Student: The site I am looking at has a phenylalanine in a loop, with a proline and several aliphatic side chains nearby. It belongs to a phosphopantetheine-binding protein from Acidobacteriota, possibly one domain of it, and the binder is a nanobody.

The target sequence is MVADRLPPPAAREVEDRIMDFVRRELLSPEVNVDREDDLLSGDLLDSVAVLRLAAFVEEEFEFKIQPADFVIENFQNVAVLADYVQRASGR

The starting nanobody is QVKLEESGGGSVQTGGSLRLTCAASGRTDSIYAVGWFRQAPGKEREFVSGIYVNLGITGYADSVKGRFTISRDNAKNTVDLQMNSLKPEDTAIYYCAARSRLGPDSEEELYDYWGQGTQVTVSS

Predicted structure:
């Protein structure tokens, strides 16, 4: 089955690594989160957790998040953050 | 570089209120967050409150939650700390600081720019 052997899209790899970090390091074990769940306006991530997430992204994907990009549009959920990271890290 | 100037400090009785202002100038487009720290005599400097200047999310030390409110005026490039229900334990020099690096909120080392400090005294 030829389709089964294609590599996953790069955006899914970025998203999976971000989601894994969020679930294991930033949230309580009983909290369920999906890729489009709002991380910021709910009580899911506090201000320290948002910085930890940003620091993880910089280290894991080896780029610097510019201050102008540290905005709701890029950090509101895992899906948009992954999309931003893929574009900004210059794959 | 970035220059920070605090204002609004002073003396107040227990239960009173004060509003501190941090005015930022210079290359403020390089700043991720502004924070307030305080240092009481004989104690280490501690985080009080912070705000991510573009993201808008705020954070507070447990000892001030519900009493202090941090806010930003984008047009004026100022960050204010409204301090209500003040206690003698809030007596300290309050410093405004700005960070040009990401990392945990509580890490003072990530704050590259500091104001001179403003004294807050809360009498019983």
């Amino acid at each position: 089955m030829v389709a089964d052997r294609l590599p996953p899209p790069a955006a899914r790899e970025v998203e999976d690594r971000i989601m894994d970090f969020v679930r294991r390091e930033l949230l309580s074990p009983e909290v369920n989160v999906d890729r489009e769940d709002d991380l910021l306006s709910g009580d899911l991530l506090d201000s320290v957790a948002v910085l930890r997430l940003a620091a993880f992204v910089e280290e894991e994907f080896e780029f610097k998040i510019q201050p102008a990009d540290f905005v709701i549009e890029n950090f509101q959920n895992v899906a948009v953050l992954a999309d931003y990271v893929q574009r900004a890290s210059g794959r | 570089q970035v220059k920070l100037e605090e204002s609004g400090g002073g003396s107040v009785q227990t239960g009173g209120s004060l509003r501190l202002t941090c005015a930022a100038s210079g290359r403020t487009d390089s700043i991720y967050a502004v924070g307030w720290f305080r240092q009481a005599p004989g104690k280490e400097r501690e985080f009080v409150s912070g705000i991510y200047v573009n993201l808008g999310i705020t954070g507070y030390a447990d000892s001030v939650k519900g009493r202090f409110t941090i806010s930003r005026d984008n047009a004026k490039n100022t960050v204010d700390l409204q301090m209500n229900s003040l206690k003698p334990e809030d007596t300290a020099i309050y410093y405004c600081a700005a960070r040009s690096r990401l990392g945990p909120d509580s890490e003072e080392e990530l704050y590259d720019y500091w104001g001179q400090g403003t004294q807050v005294t809360v009498s019983s």

Tutor: That is the target's F70, numbering each chain sequentially rather than by an antibody scheme. In the starting model, it touches the binder's Y32 in CDR1, Y52 and L55 in CDR2, and L102 in CDR3. Every structure and outcome here comes from computation, and none from an assay. Each mutant is compared with the current lead, initially the starting design.

Student: What does L55G/G59I/D105E do to the binder?

Tutor: It is computed to be strongly unfavorable, with no reliable docking. Binder L55 lay against target F70, V71 and I72, and glycine leaves no side chain to cover them. That is a plausible cause, but the binder also changes at G59, which grazed target S47, and D105, which touched target L51.

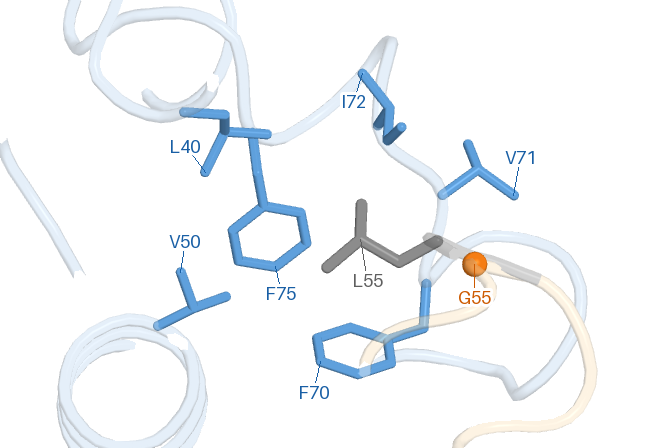
L55G is shown near target F70, V71 and I72, with the old side chain gray, the new one orange and target residues blue. In every panel, a dashed line is a polar contact in that particular model; only those that persist from model to model count as bonds in the text.

Student: And Y32L/Y52D/S100N?

Tutor: The computed effect is very unfavorable, and the pose becomes uncertain. Binder Y32 covered target K64 through P67 and F70, and hydrogen-bonded to the I65 backbone. Binder Y52 rested on target L51 and F70, while S100 only brushed target K64. Losing two rings and placing a charge beside hydrophobic residues probably hurts, though the mutations cannot be separated.

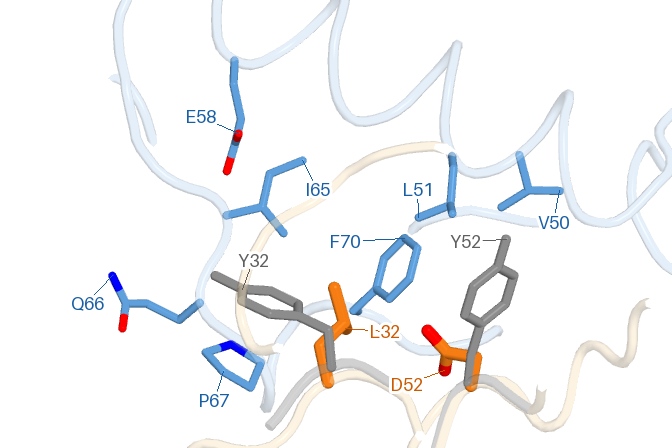
Y32L and Y52D are laid onto the earlier pose, near target L51, I65, P67 and F70.

Student: What about D105E alone?

Tutor: It is computed to be about neutral, so the lead stays. The binder's aspartate touched target L51, whereas the longer glutamate has no consistent partner. That contact seems dispensable, which points to positions 55 or 59 as the trouble in L55G/G59I/D105E.

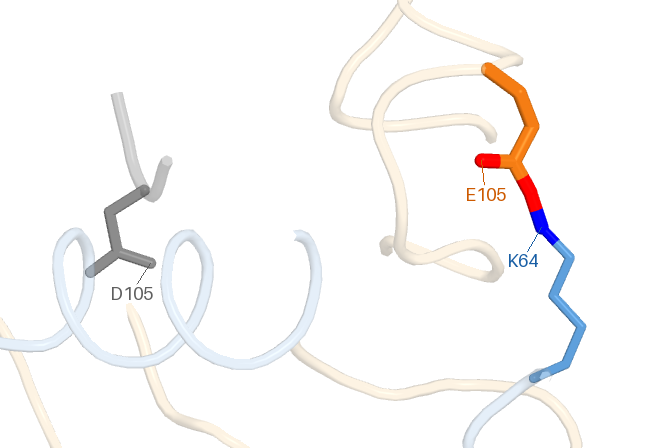
D105E is shown with target K64, the old binder laid onto the new pose.

Student: How does Y32S/Y52V/L102M fare?

Tutor: This mutant is computed to be unfavorable, and the binder shifts. Its S32 keeps target P67 and F70 but loses the I65 hydrogen bond. Its V52 and M102 both leave F70, lying on target S47, V50 and L51, and on A55 and E58, respectively. New contacts from binder A33, F47 and G50 apparently do not make up for the poorer coverage around F70.

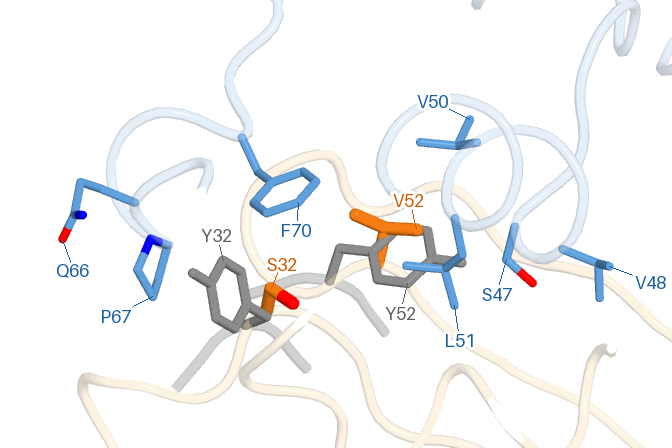
Y32S and Y52V are shown with target S47, V50, L51, P67 and F70.

Student: What happens with S100G?

Tutor: The computed result is unfavorable. Binder S100 only skimmed target K64, and glycine makes no lasting contact, which explains little. Glycine might make CDR3 too flexible, but that is conjecture.

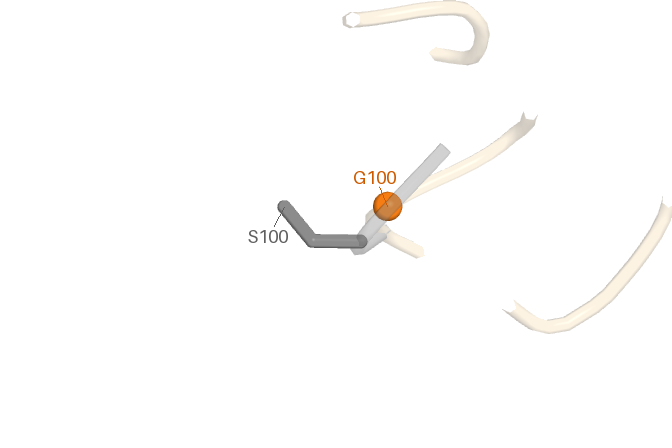
S100G is shown with no target residue close enough to be drawn.

Student: And I57A, in CDR2?

Tutor: It is computed to be favorable and becomes the current lead. The isoleucine touched target S47 and V50, and alanine keeps only V50. Its neighbors rearrange: binder N54 trades its hydrogen bond to the target P67 backbone for a backbone pairing with I72 and contact with V71, while binder L55 moves from target I72 to F75. Removing bulk may let the loop settle more comfortably.

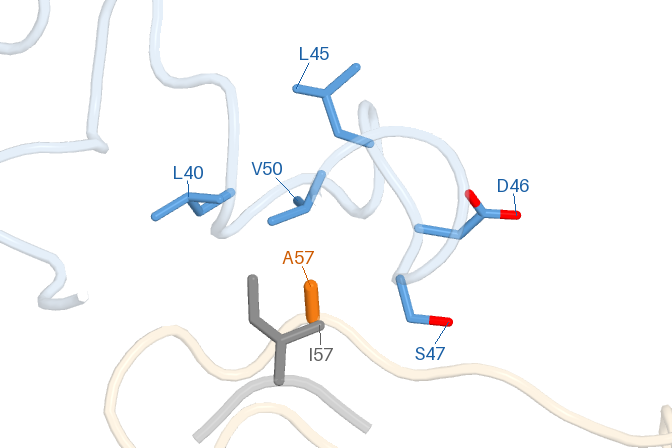
I57A is shown with target L40, S47 and V50.

Student: With A57 in place, what does L55F/R101E/D105L do?

Tutor: This combination is also computed to be favorable, and all three mutations carry forward. In the current lead, binder L55 touched target L40, F70, V71 and F75. Phenylalanine keeps those, adds V50 and I72, and makes a backbone hydrogen bond with F70. Binder N54 regains its bond to target P67, and Y52 moves from target S47 and V50 to L51, though Y32 leaves F70.

Student: So the phenylalanine deserves the credit?

Tutor: A larger ring suits that hydrophobic patch, but it is not tested alone. Binder E101 now grazes target K64, perhaps with some charge attraction, while L105 gives up the hydrogen bond that D105 had formed with target S47.

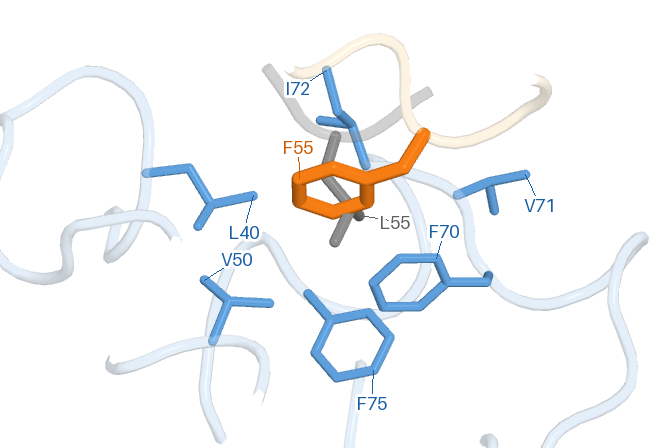
L55F is shown among target L40, V50, F70, V71, I72 and F75.

Student: What does Y32F change?

Tutor: Essentially nothing in the computed outcome, so Y32 stays. The binder's phenylalanine loses the hydrogen bond to target I65 and the K64 contact, but still covers I65, Q66 and P67 and picks up F70. The ring seems to matter more than the hydroxyl.

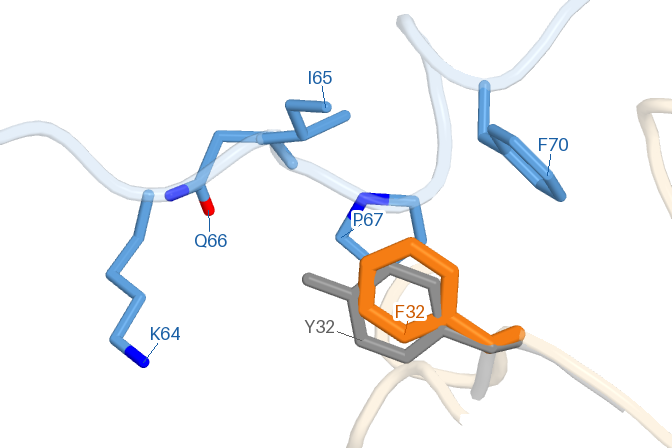
Y32F is shown with target K64, I65, Q66, P67 and F70.

Student: How about S30M/Y52M/F55L?

Tutor: That one is computed to be highly unfavorable. Binder L55 retains the backbone bond to target F70 but no longer reaches L40, V50 or F75. Binder M52 keeps target L51 and F70 and adds S47, and M30, like serine, barely reaches P67. Binder L102 and P104 both lose target L51, despite gains elsewhere. Replacing two rings with more flexible side chains probably loosens the fit.

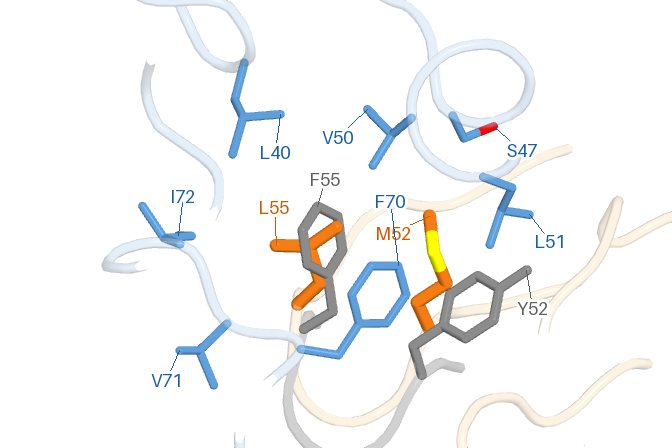
F55L and Y52M are shown with target L40, V50, L51, F70 and I72.

Student: And Y52W/N54F/F55K?

Tutor: It is computed to be sharply unfavorable, leaving no trustworthy pose. Tryptophan may crowd target L51 and F70, phenylalanine cannot make the side-chain hydrogen bond that asparagine offers to target P67, and lysine brings a charge to the hydrophobic patch. Any of these could be responsible.

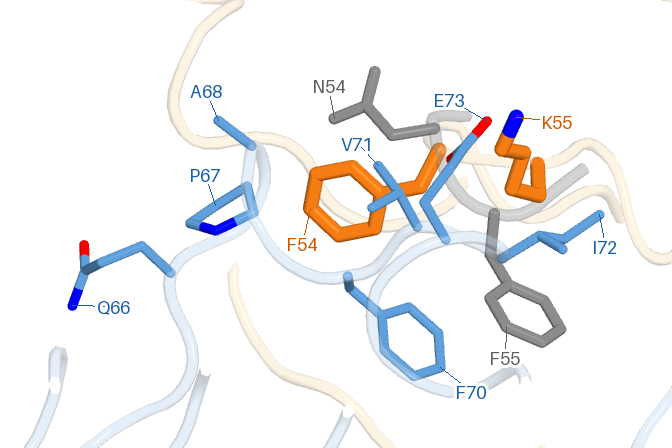
F55K and N54F are laid onto the earlier pose, near target P67, F70, V71 and I72.

Student: What is the outcome for Y32F/F55L/E101R?

Tutor: The computation makes it strongly unfavorable. Binder L55 again falls short of target L40, V50 and F75, binder R101 loses the faint contact with target K64, and binder Y52 comes off target L51. F32 behaves as it did alone, when it was neutral, so suspicion falls on the smaller side chain at 55, the charge reversal at 101, or both.

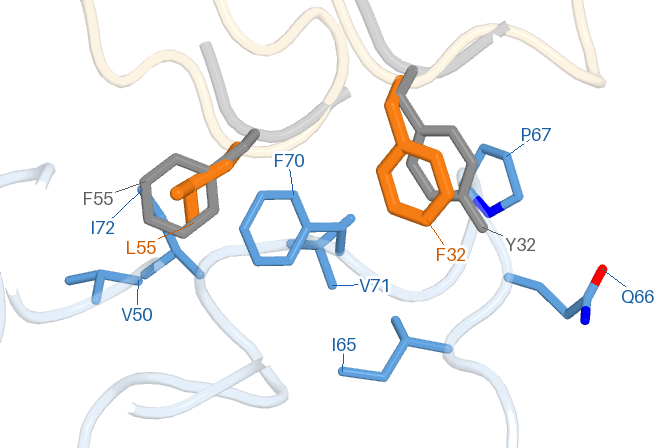
F55L and Y32F are shown with target V50, I65, P67, F70 and I72.

Student: What about G103I, in CDR3?

Tutor: It is computed to be unfavorable. Either residue makes only glancing contact with target L51, so the contacts offer no explanation. The binder's loop may need a backbone shape that glycine adopts more easily than a branched residue.

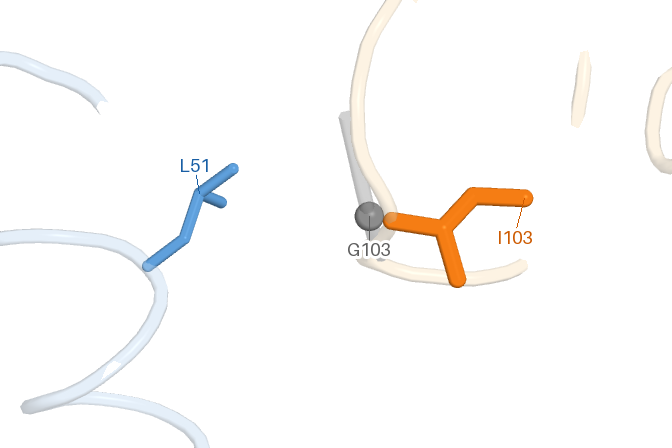
G103I is shown beside target L51.

Student: And N54V?

Tutor: By itself it is computed to be very unfavorable, and no dependable pose remains. Binder N54 hydrogen-bonded to the target P67 backbone, which a valine side chain cannot do. Asparagine also suits tight turns, so the cost could involve loop shape as well as the bond.

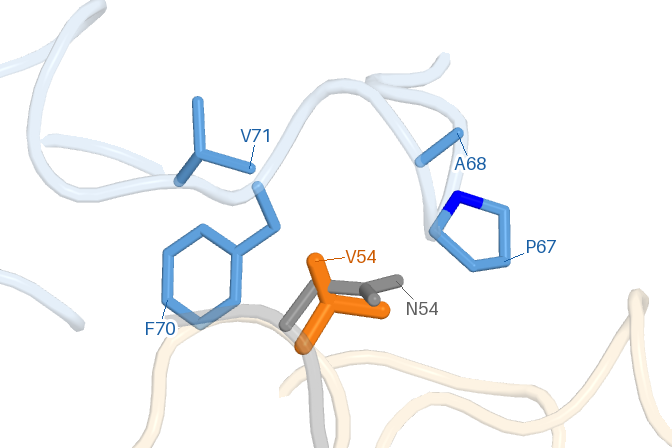
N54V is shown with target P67, A68, F70 and V71.

Student: How does Y52F/R99S/S100T compare?

Tutor: It is computed to be favorable and takes over as the current lead. Binder F52 keeps the tyrosine's contacts with target L51 and F70, and dropping the hydroxyl may suit those nonpolar neighbors. Neither S99 nor T100 touches the target consistently, and binder Y32 loses target K64. The contacts do not explain the gain, and no single mutation can claim it.

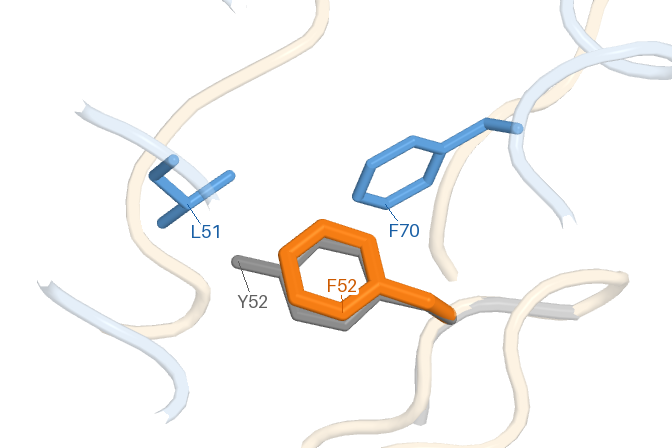
Y52F is shown with target L51 and F70.

Student: What does S30M do on that background?

Tutor: Its computed effect is neutral, and S30 is kept. Serine and methionine both just brush target P67, so this binder position appears to lie at the rim, where extra length adds little.

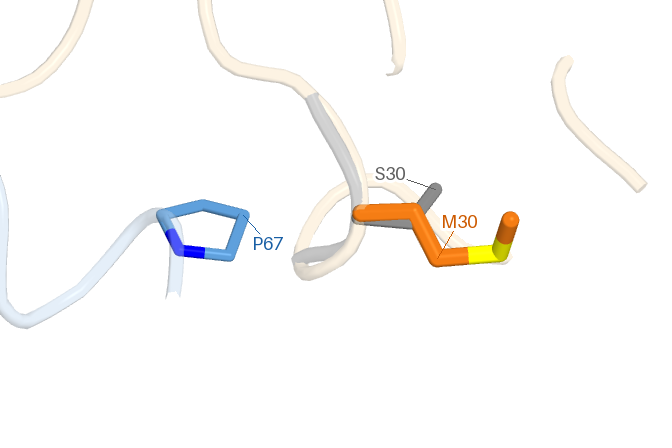
S30M is shown beside target P67.

Student: And S30R/Y32F/F55L?

Tutor: This mutant is computed to be unfavorable. Binder R30 still only grazes target P67, and F32 exchanges the I65 hydrogen bond for packing on I65 and F70. Binder L55 once more misses target L40, V50 and F75, and binder F52 loses L51, although L102 gains I65. F55L is the likeliest cause, since every mutant containing it does worse, but it never appears alone.

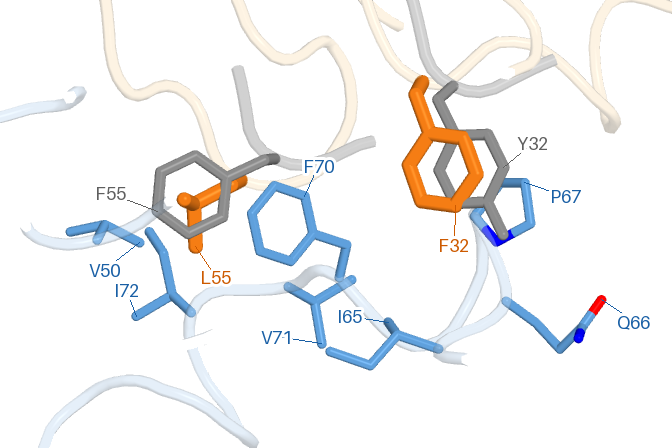
F55L and Y32F are shown with target V50, Q66, P67, F70 and I72.

Student: Which design comes out best overall?

Tutor: The one carrying Y52F/L55F/I57A/R99S/S100T/R101E/D105L. It is computed to be far more favorable than the start, with a confidently predicted interface.

Its sequence is QVKLEESGGGSVQTGGSLRLTCAASGRTDSIYAVGWFRQAPGKEREFVSGIFVNFGATGYADSVKGRFTISRDNAKNTVDLQMNSLKPEDTAIYYCAASTELGPLSEEELYDYWGQGTQVTVSS

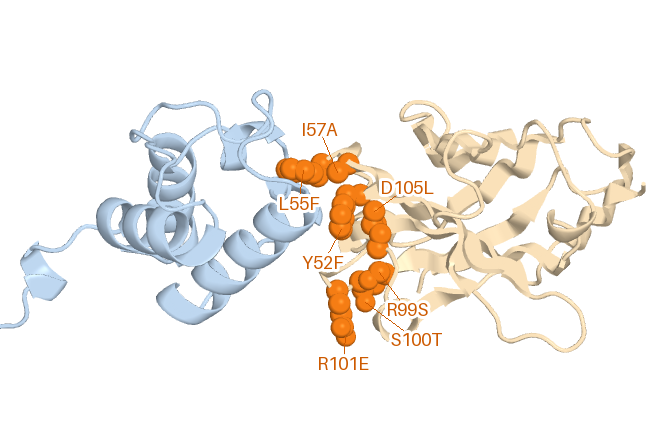
The whole final complex is shown with the target pale blue, the binder pale orange and side chains that differ from the start as orange spheres.

Student: So what does this target want from a binder?

Tutor: The predictions favor hydrophobic coverage around target F70. At binder position 55, they favor phenylalanine, which spans target L40, V50, F70, V71, I72 and F75 and pairs with the F70 backbone. Beside it, they favor asparagine at 54, bonded to the target P67 backbone, and a small residue at 57. Phenylalanine or tyrosine suits binder position 52, against target L51 and F70, and either ring suits 32, along target Q66 and P67. Binder L102 and P104 complete the cover over target L51.

The predictions argue against valine at binder position 54, glycine at 100 and isoleucine at 103, each unfavorable alone. Less certainly, because the evidence comes from combined mutations, they discourage giving up the rings at 32, 52 and 55 or putting a charge at 52 or 55.